# A nanobody against an Alteromonadaceae HTH domain

An aspartate, lying on a helix one turn from an arginine, marked the site addressed here on an HTH domain-containing protein from Alteromonadaceae. A nanobody (VHH) was edited against this site, each variant being made from the best design so far and compared with it. All structures and outcomes were computed, and no affinity was measured.

Target sequence: MKKVISTSVVKSAGDRVIRCFLLETLIPRYPKYKTVAQLQEELITHGFECSKKTIYRDMDLLSCFKPIVCAEETHPRGYSMYTD

Starting nanobody: QVQLVESGGGLVRPGGSLRLSCAASGSISIFNSVGWYRQAPGKQRELVARILGLGYLLYADSVKGRFTISRDNAKNAVYLQMNSLKPEDTAVYYCNARRFAEGLLDYWGQGTQVTVSS

A model of the two together, with the target as the first chain:
Amino acid sequence: MKKVISTSVVKSAGDRVIRCFLLETLIPRYPKYKTVAQLQEELITHGFECSKKTIYRDMDLLSCFKPIVCAEETHPRGYSMYTD
Amino acid sequence: QVQLVESGGGLVRPGGSLRLSCAASGSISIFNSVGWYRQAPGKQRELVARILGLGYLLYADSVKGRFTISRDNAKNAVYLQMNSLKPEDTAVYYCNARRFAEGLLDYWGQGTQVTVSS
């Protein structure tokens, strides 16, 4: 038997908006890079405990209107905002 | 699973032009970024051009002013207009589609050969 609790979905959406704004500010300007692990650690210090998968989903959304680039040759890969 | 197929490669003289096309089997609009890479024999694959969010364009320095990347979501295609071709542009050219999901996801075409030679 599975339960679905709708109130957590509404609260979660609000938290995601705030987290995405914060994430946008934490991603460094090109040519500086941060890994998802570094971004995760910083989000935790701002009160957002989330998985690396969640950060990738947030970056998926952000990349629709922000120019996120990936360092092609680093492992783990770093990310940066490509703004002129 | 998205499949990418490049076309338009061939043999051309220095100073000539080619237009590469990349057709996708699935909707390309779901990808946050699309690009072209190239690999010459004995060299590492390198970025040529990439379209980023809100249409920001990233070009390798070696192709700036000569190459133009574009996409047409309605035709489900990505293009690379290559002008003023030089022998050093000789390579296999690969189309790439990229998105974030639960990690970085890259989809690659099989490549199309471009040869610039007298």

Numbering runs sequentially along each chain, without an antibody scheme, and edits always refer to the binder.

The aspartate was the target's D60. In the starting model, binder N32 and R99 made polar contacts with it, and binder F100 lay against its helix. Binder E102 paired with target K53 and R57, binder R98 with target E72, and binder D106 with target R77. CDR2 covered a mostly nonpolar patch formed by target F65, P67, V69 and Y82.

## The D60 helix and neighbouring strands

With G53D in CDR2 and F100L in CDR3, the design ranked worse. Binder G53 had only grazed target S63, K66 and P67, whereas F100 had packed against target Y56, M59, D60, S63, I68 and Y79. The variant could not be placed reliably on the target. Leucine may have covered too little of that broad surface, or the new aspartate may have been repelled by target D60.

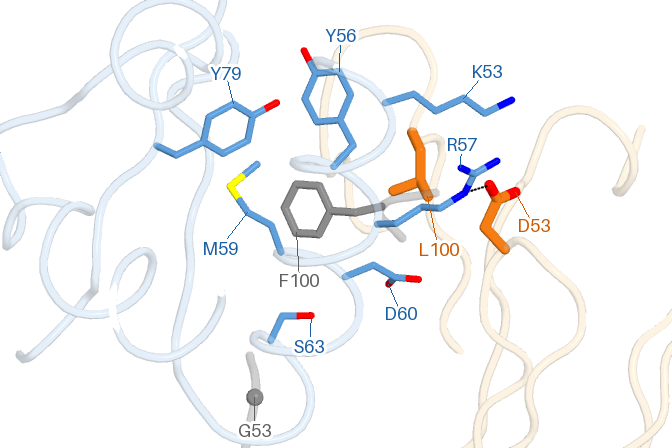
F100L and G53D near target Y56, M59, D60, S63 and Y79, with old side chains gray, new ones orange and target residues blue. Here and below, any dashes link polar atoms that lie close in one sampled model; the text counts only contacts that most of the models share.

L52N in CDR2 and R98Q in CDR3 left predicted affinity about the same. Binder N52 kept the leucine's contact with target P67 but lost V69 and Y82. Binder Q98 gave up the salt bridge to target E72, escaped the like charge of R77 and hydrogen-bonded to the C70 backbone. Gains and losses may have cancelled, and the starting design stayed.

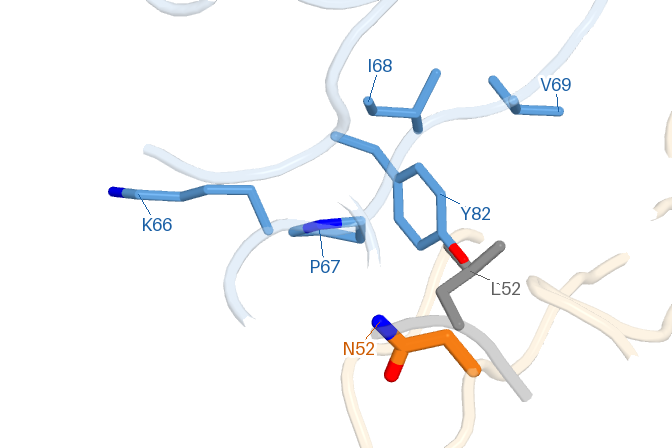
L52N beside target P67, V69 and Y82.

Predicted affinity fell sharply with R99K and L104W, both in CDR3. Binder R99 had formed a salt bridge with target D60, and L104 had rested on target R77. No dependable complex emerged. Lysine keeps the charge but not arginine's hydrogen-bonding geometry, and tryptophan needs much more room than leucine, so either could have been responsible.

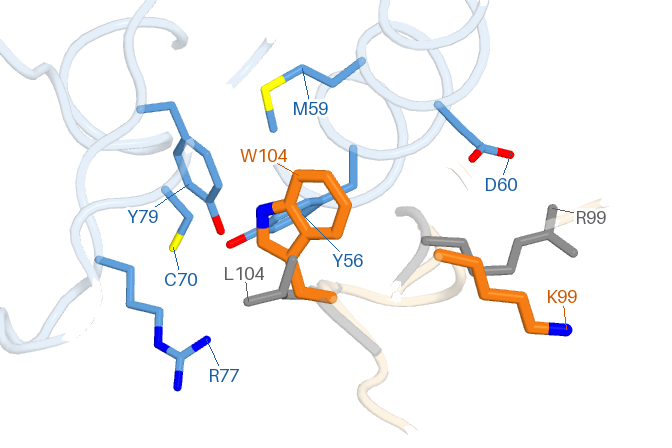
L104W and R99K laid onto the earlier pose, with target D60, C70, R77 and Y79.

The variant with G53S and G103L ranked better. Both glycines had scarcely reached the target. Now binder S53 packed on target S63 and hydrogen-bonded to its backbone, while binder L103 lay against target Y56. Binder L104 also gained target C70 and Y79, though A101 lost a backbone hydrogen bond to target R57. The new side chains probably filled unused space, and both edits were carried forward.

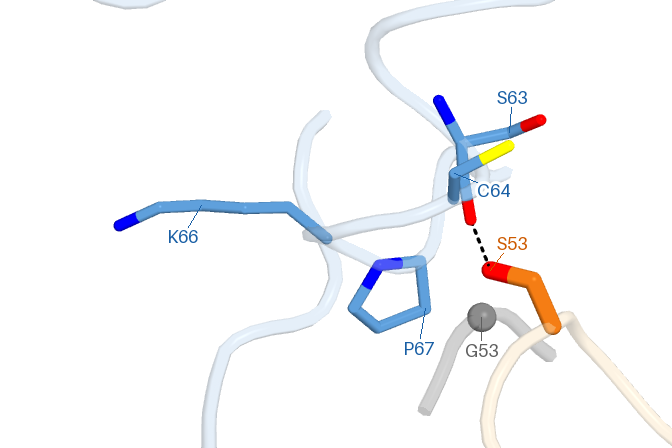
G53S beside target S63, C64, K66 and P67.

## The aromatic and nonpolar surfaces

L103I with D106Y gave a much lower predicted affinity. The edits replaced the binder leucine on target Y56 and the aspartate paired with target R77, and the variant's placement was uncertain. Tyrosine cannot supply that salt bridge, and isoleucine's branch near the backbone may also have constrained CDR3.

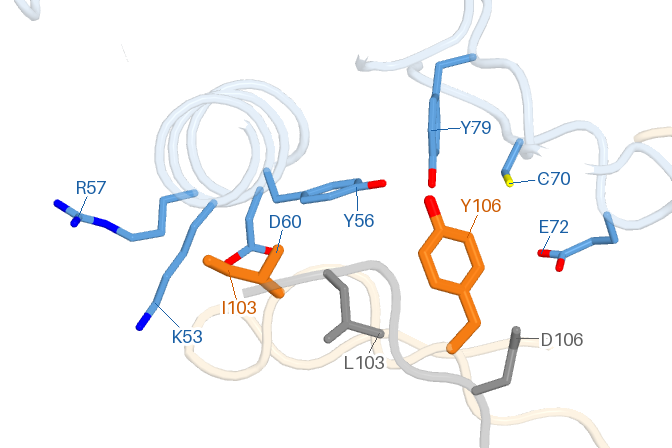
D106Y and L103I with target Y56, C70, E72 and Y79.

A variant combining L54F and L104W was expected to be a far weaker binder. Binder L54 had touched target F65, and L104 had fitted against target C70, R77 and Y79. There was no trustworthy pose to inspect. L104W had now appeared in both this variant and an earlier large loss, suggesting crowding without isolating it.

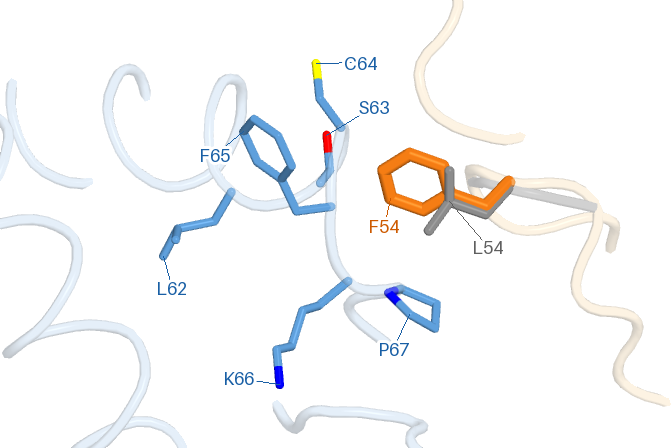
L54F laid onto the earlier pose, beside target C64, F65, K66 and P67.

V34L in CDR1 together with F100W ranked far worse. Binder V34 had no steady contact with the target, while F100 sat among target Y56, M59, D60, I68 and Y79. The binding mode became unclear. An indole may have been too large for the phenylalanine's place, or leucine may have disturbed the nanobody's own packing.

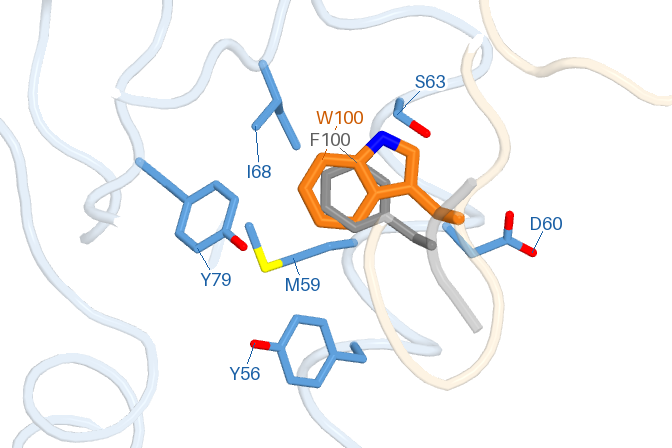
F100W among target Y56, M59, D60, I68 and Y79.

L58W and L104G also brought a steep fall in predicted affinity. Binder L58 had rested on target Y82, and L104 on target C70, R77 and Y79. The model did not settle on a position for this variant. Glycine removed a packing side chain and may have loosened CDR3, although the added bulk in CDR2 was an equally possible cause.

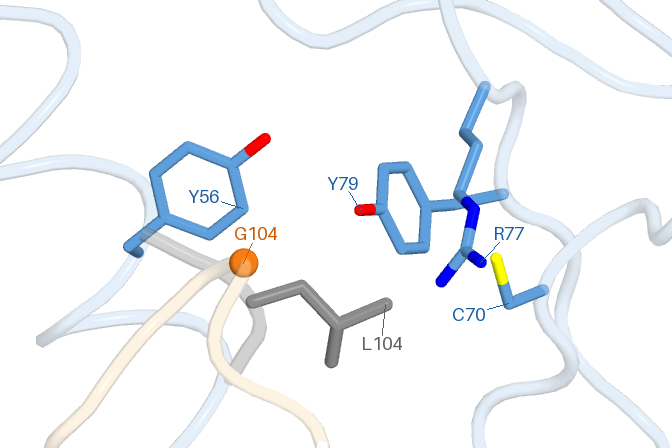
L104G laid onto the earlier pose, with target Y56, C70, R77 and Y79.

## The patch beneath CDR2

With L54F and L57I, predicted affinity was lower. Binder F54 spread from target F65 onto C64 and K66, S53 gained a hydrogen bond to the target K66 backbone, and binder position 57 still only brushed target Y82. These contacts did not explain the decline. Because L54F had a milder outcome here than alongside L104W, the tryptophan probably contributed to that earlier drop.

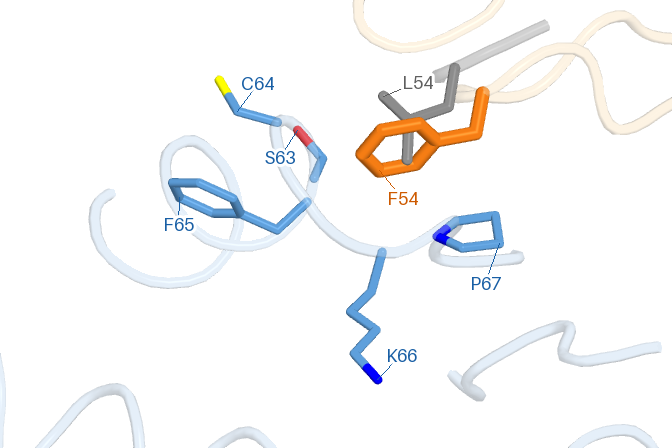
L54F against target C64, F65 and K66.

Predicted affinity rose with S53R and L58M. Binder R53 kept contact with target S63 and reached D60, forming a salt bridge and a hydrogen bond to its backbone. The flexible binder M58 extended from target Y82 to Y30 and V69. Meanwhile binder N32 traded its hydrogen bonds to target D60 and S63 for one to the I68 backbone, and binder R50 engaged target E72 and the C70 backbone. Charge pairing and wider packing may both have helped, and this became the best design so far.

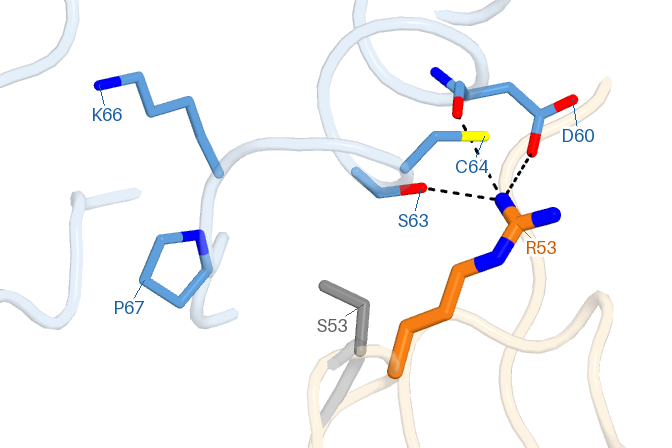
S53R near target D60, S63 and C64.

The pair L52I and M58R ranked worse. Binder I52 added target V69 to its contacts with P67 and Y82, but R58 kept only target Y82, losing Y30 and V69. Binder R50 also lost its hydrogen bond to target C70. A charged group was plausibly a poorer match than methionine for this largely nonpolar patch.

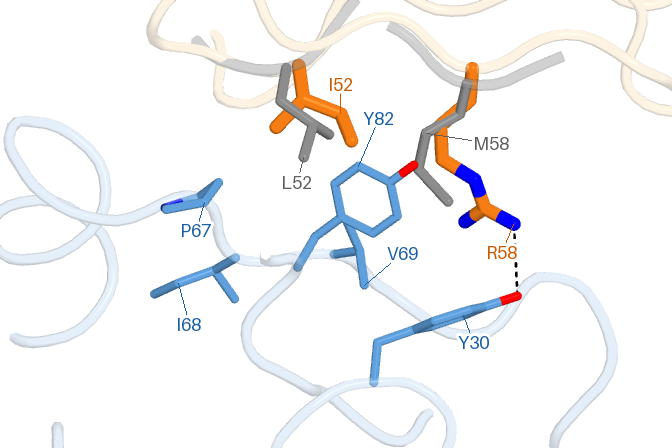
L52I and M58R over target Y30, P67, V69 and Y82.

## The charged rim around CDR3

A101P with E102G made for a much weaker predicted binder. Binder A101 had shared a backbone hydrogen bond with target R57, and E102 had lain against target K53. No reliable arrangement was found afterwards. Proline restricts the backbone and lacks an amide hydrogen, while glycine removed an acid from a basic neighbourhood. Either could have unsettled the loop tip.

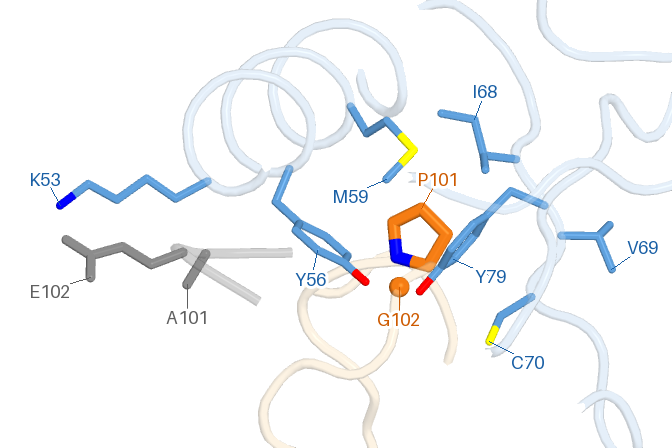
A101P and E102G laid onto the earlier pose, with target K53, Y56 and M59.

Combining R99K and D106Y sent predicted affinity far lower. In the best design so far, binder R99 made only marginal contact with target D60, but D106 still paired with target R77. The variant's pose was doubtful. Losing that pair was the more direct explanation, although each edit had already featured in a separate large loss.

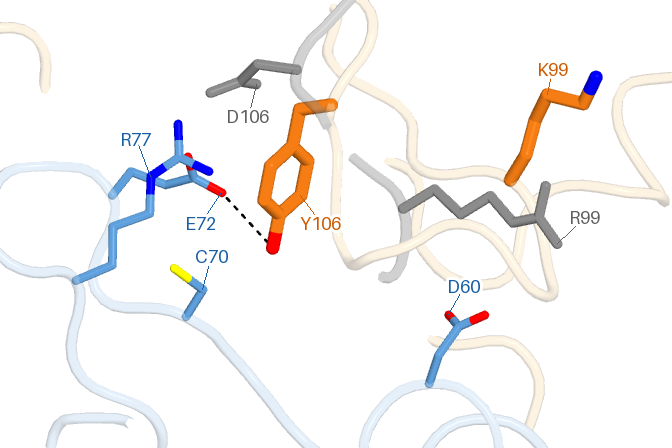
D106Y and R99K with target D60, E72 and R77.

R98H and L103Y left the ranking essentially unchanged. Binder H98 packed on target C70, giving up both the attraction to E72 and the repulsion from R77. Binder Y103 packed against target Y56, which the leucine by then hardly reached. A gain at one position could have hidden a loss at the other, and neither edit was kept.

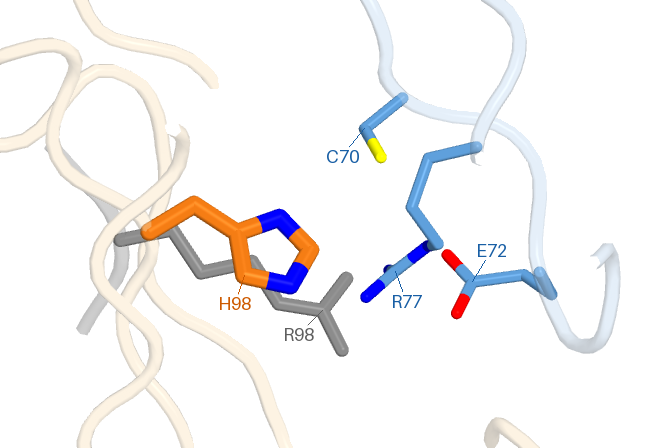
R98H near target C70, E72 and R77.

## Contacts across CDR2 and CDR3

The variant carrying R53D and L57S ranked much worse. Binder D53 lost the arginine's bonds to target D60 and S63 and merely grazed C64, while S57 lost a faint contact with target Y82. The hydrogen bonds from binder N32 and R50 to the target backbone also vanished. Charge reversal near target D60 was the likely cause, consistent with the earlier G53D variant.

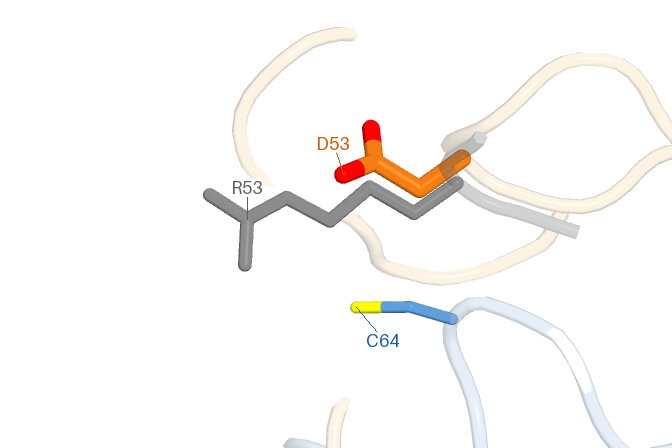
R53D near target C64, with the old binder laid onto the new pose.

R50K with L103Y was expected to be a stronger binder. Binder K50 preserved the arginine's salt bridge to target E72 and hydrogen bond to the C70 backbone, and binder Y103 again packed on target Y56. That aromatic contact may have paid off now that binder R98 was retained, or lysine may have fitted better in a way the contacts did not show. Both edits were carried forward.

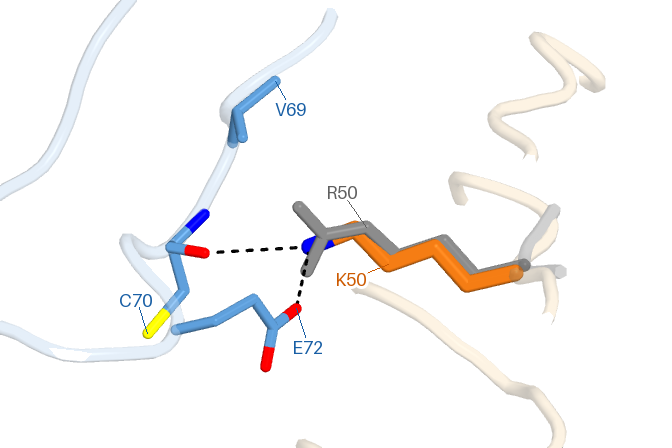
R50K beside target V69, C70 and E72.

Y103M and D106Y lowered predicted affinity greatly. Neither new side chain held a steady contact, so the packing on target Y56 and the salt bridge to target R77 both disappeared. Binder F100 also left target Y56, and A101 lost its bond to target R57, suggesting that CDR3 had shifted.

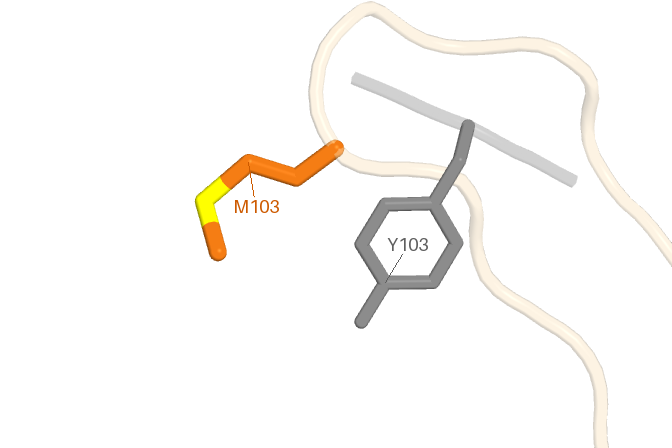
Y103M, with the old binder laid onto the new pose.

With Y56L in the binder's CDR2 and Y103F, the design ranked far worse. Binder L56 kept target P67 but lost Y82, and F103 scarcely met the target's own Y56. Binder L52 came off target P67, and K50 lost its hydrogen bond to target C70. Both edits removed a hydroxyl and one removed a ring, but which loss mattered most was unresolved.

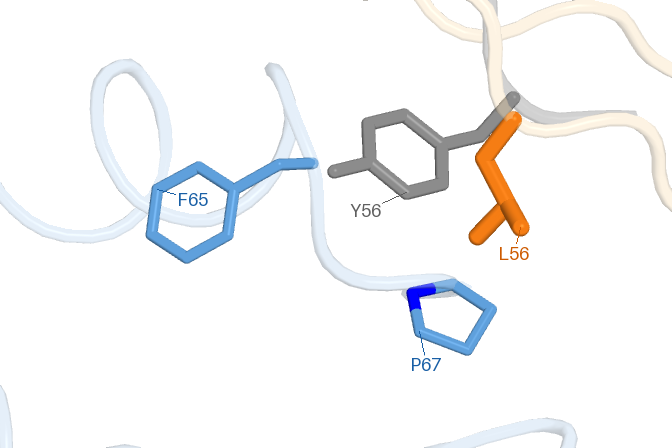
Binder Y56L near target F65 and P67, with the old binder laid onto the new pose.

Predicted affinity dropped steeply with M58R and L104P. Binder R58 hydrogen-bonded to target Y30 and kept Y82, but again lost V69. Binder P104 packed on target Y56, which the leucine had only skimmed, while binder Y103 lost its contact there. Proline may have reshaped CDR3, adding to a possible cost of arginine in CDR2.

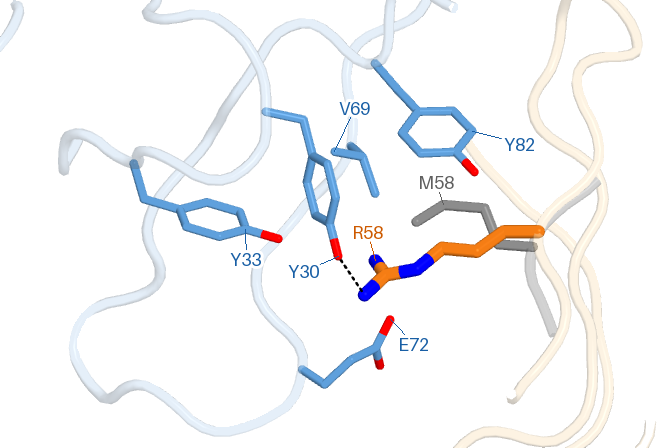
M58R among target Y30, V69 and Y82.

## The whole interface

The best design overall came from the R50K and L103Y variant. It differed from the start by R50K, G53R, L58M and G103Y, ranked far better, and had a confidently modelled interface.

Final nanobody: QVQLVESGGGLVRPGGSLRLSCAASGSISIFNSVGWYRQAPGKQRELVAKILRLGYLMYADSVKGRFTISRDNAKNAVYLQMNSLKPEDTAVYYCNARRFAEYLLDYWGQGTQVTVSS

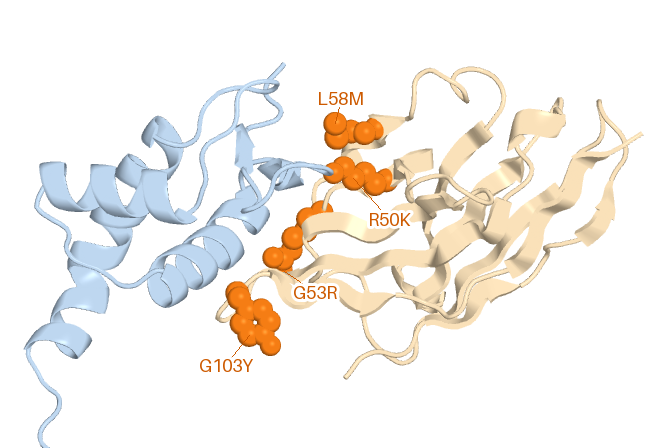
The final complex, with the target pale blue, the binder pale orange and side chains that differ from the start as orange spheres.

Since edits came in pairs, the preferences at single positions remain inferences. Along the target's helix, the predictions favored phenylalanine at binder position 100, lying across target Y56, M59 and D60, with tyrosine at binder 103 also against target Y56. On the nonpolar patch, they favored binder L54, Y56 and a flexible M58, the methionine spanning target Y30, V69 and Y82.

Around this packing, the predictions favored complementary charges: binder R53 and R99 for target D60, binder K50 for target E72, binder E102 for target K53 and R57, and binder D106 for target R77. Binder position 98, lying between opposite charges, appeared more tolerant.

The changes to avoid, on these predictions, were an acid at binder position 53, arginine at 58, phenylalanine at 54, lysine at 99 and tyrosine at 106. Variants that resized F100, put tryptophan at 104, or introduced proline or glycine into CDR3 also ranked worse, suggesting that this target favors keeping that loop's shape while filling the gaps beside it.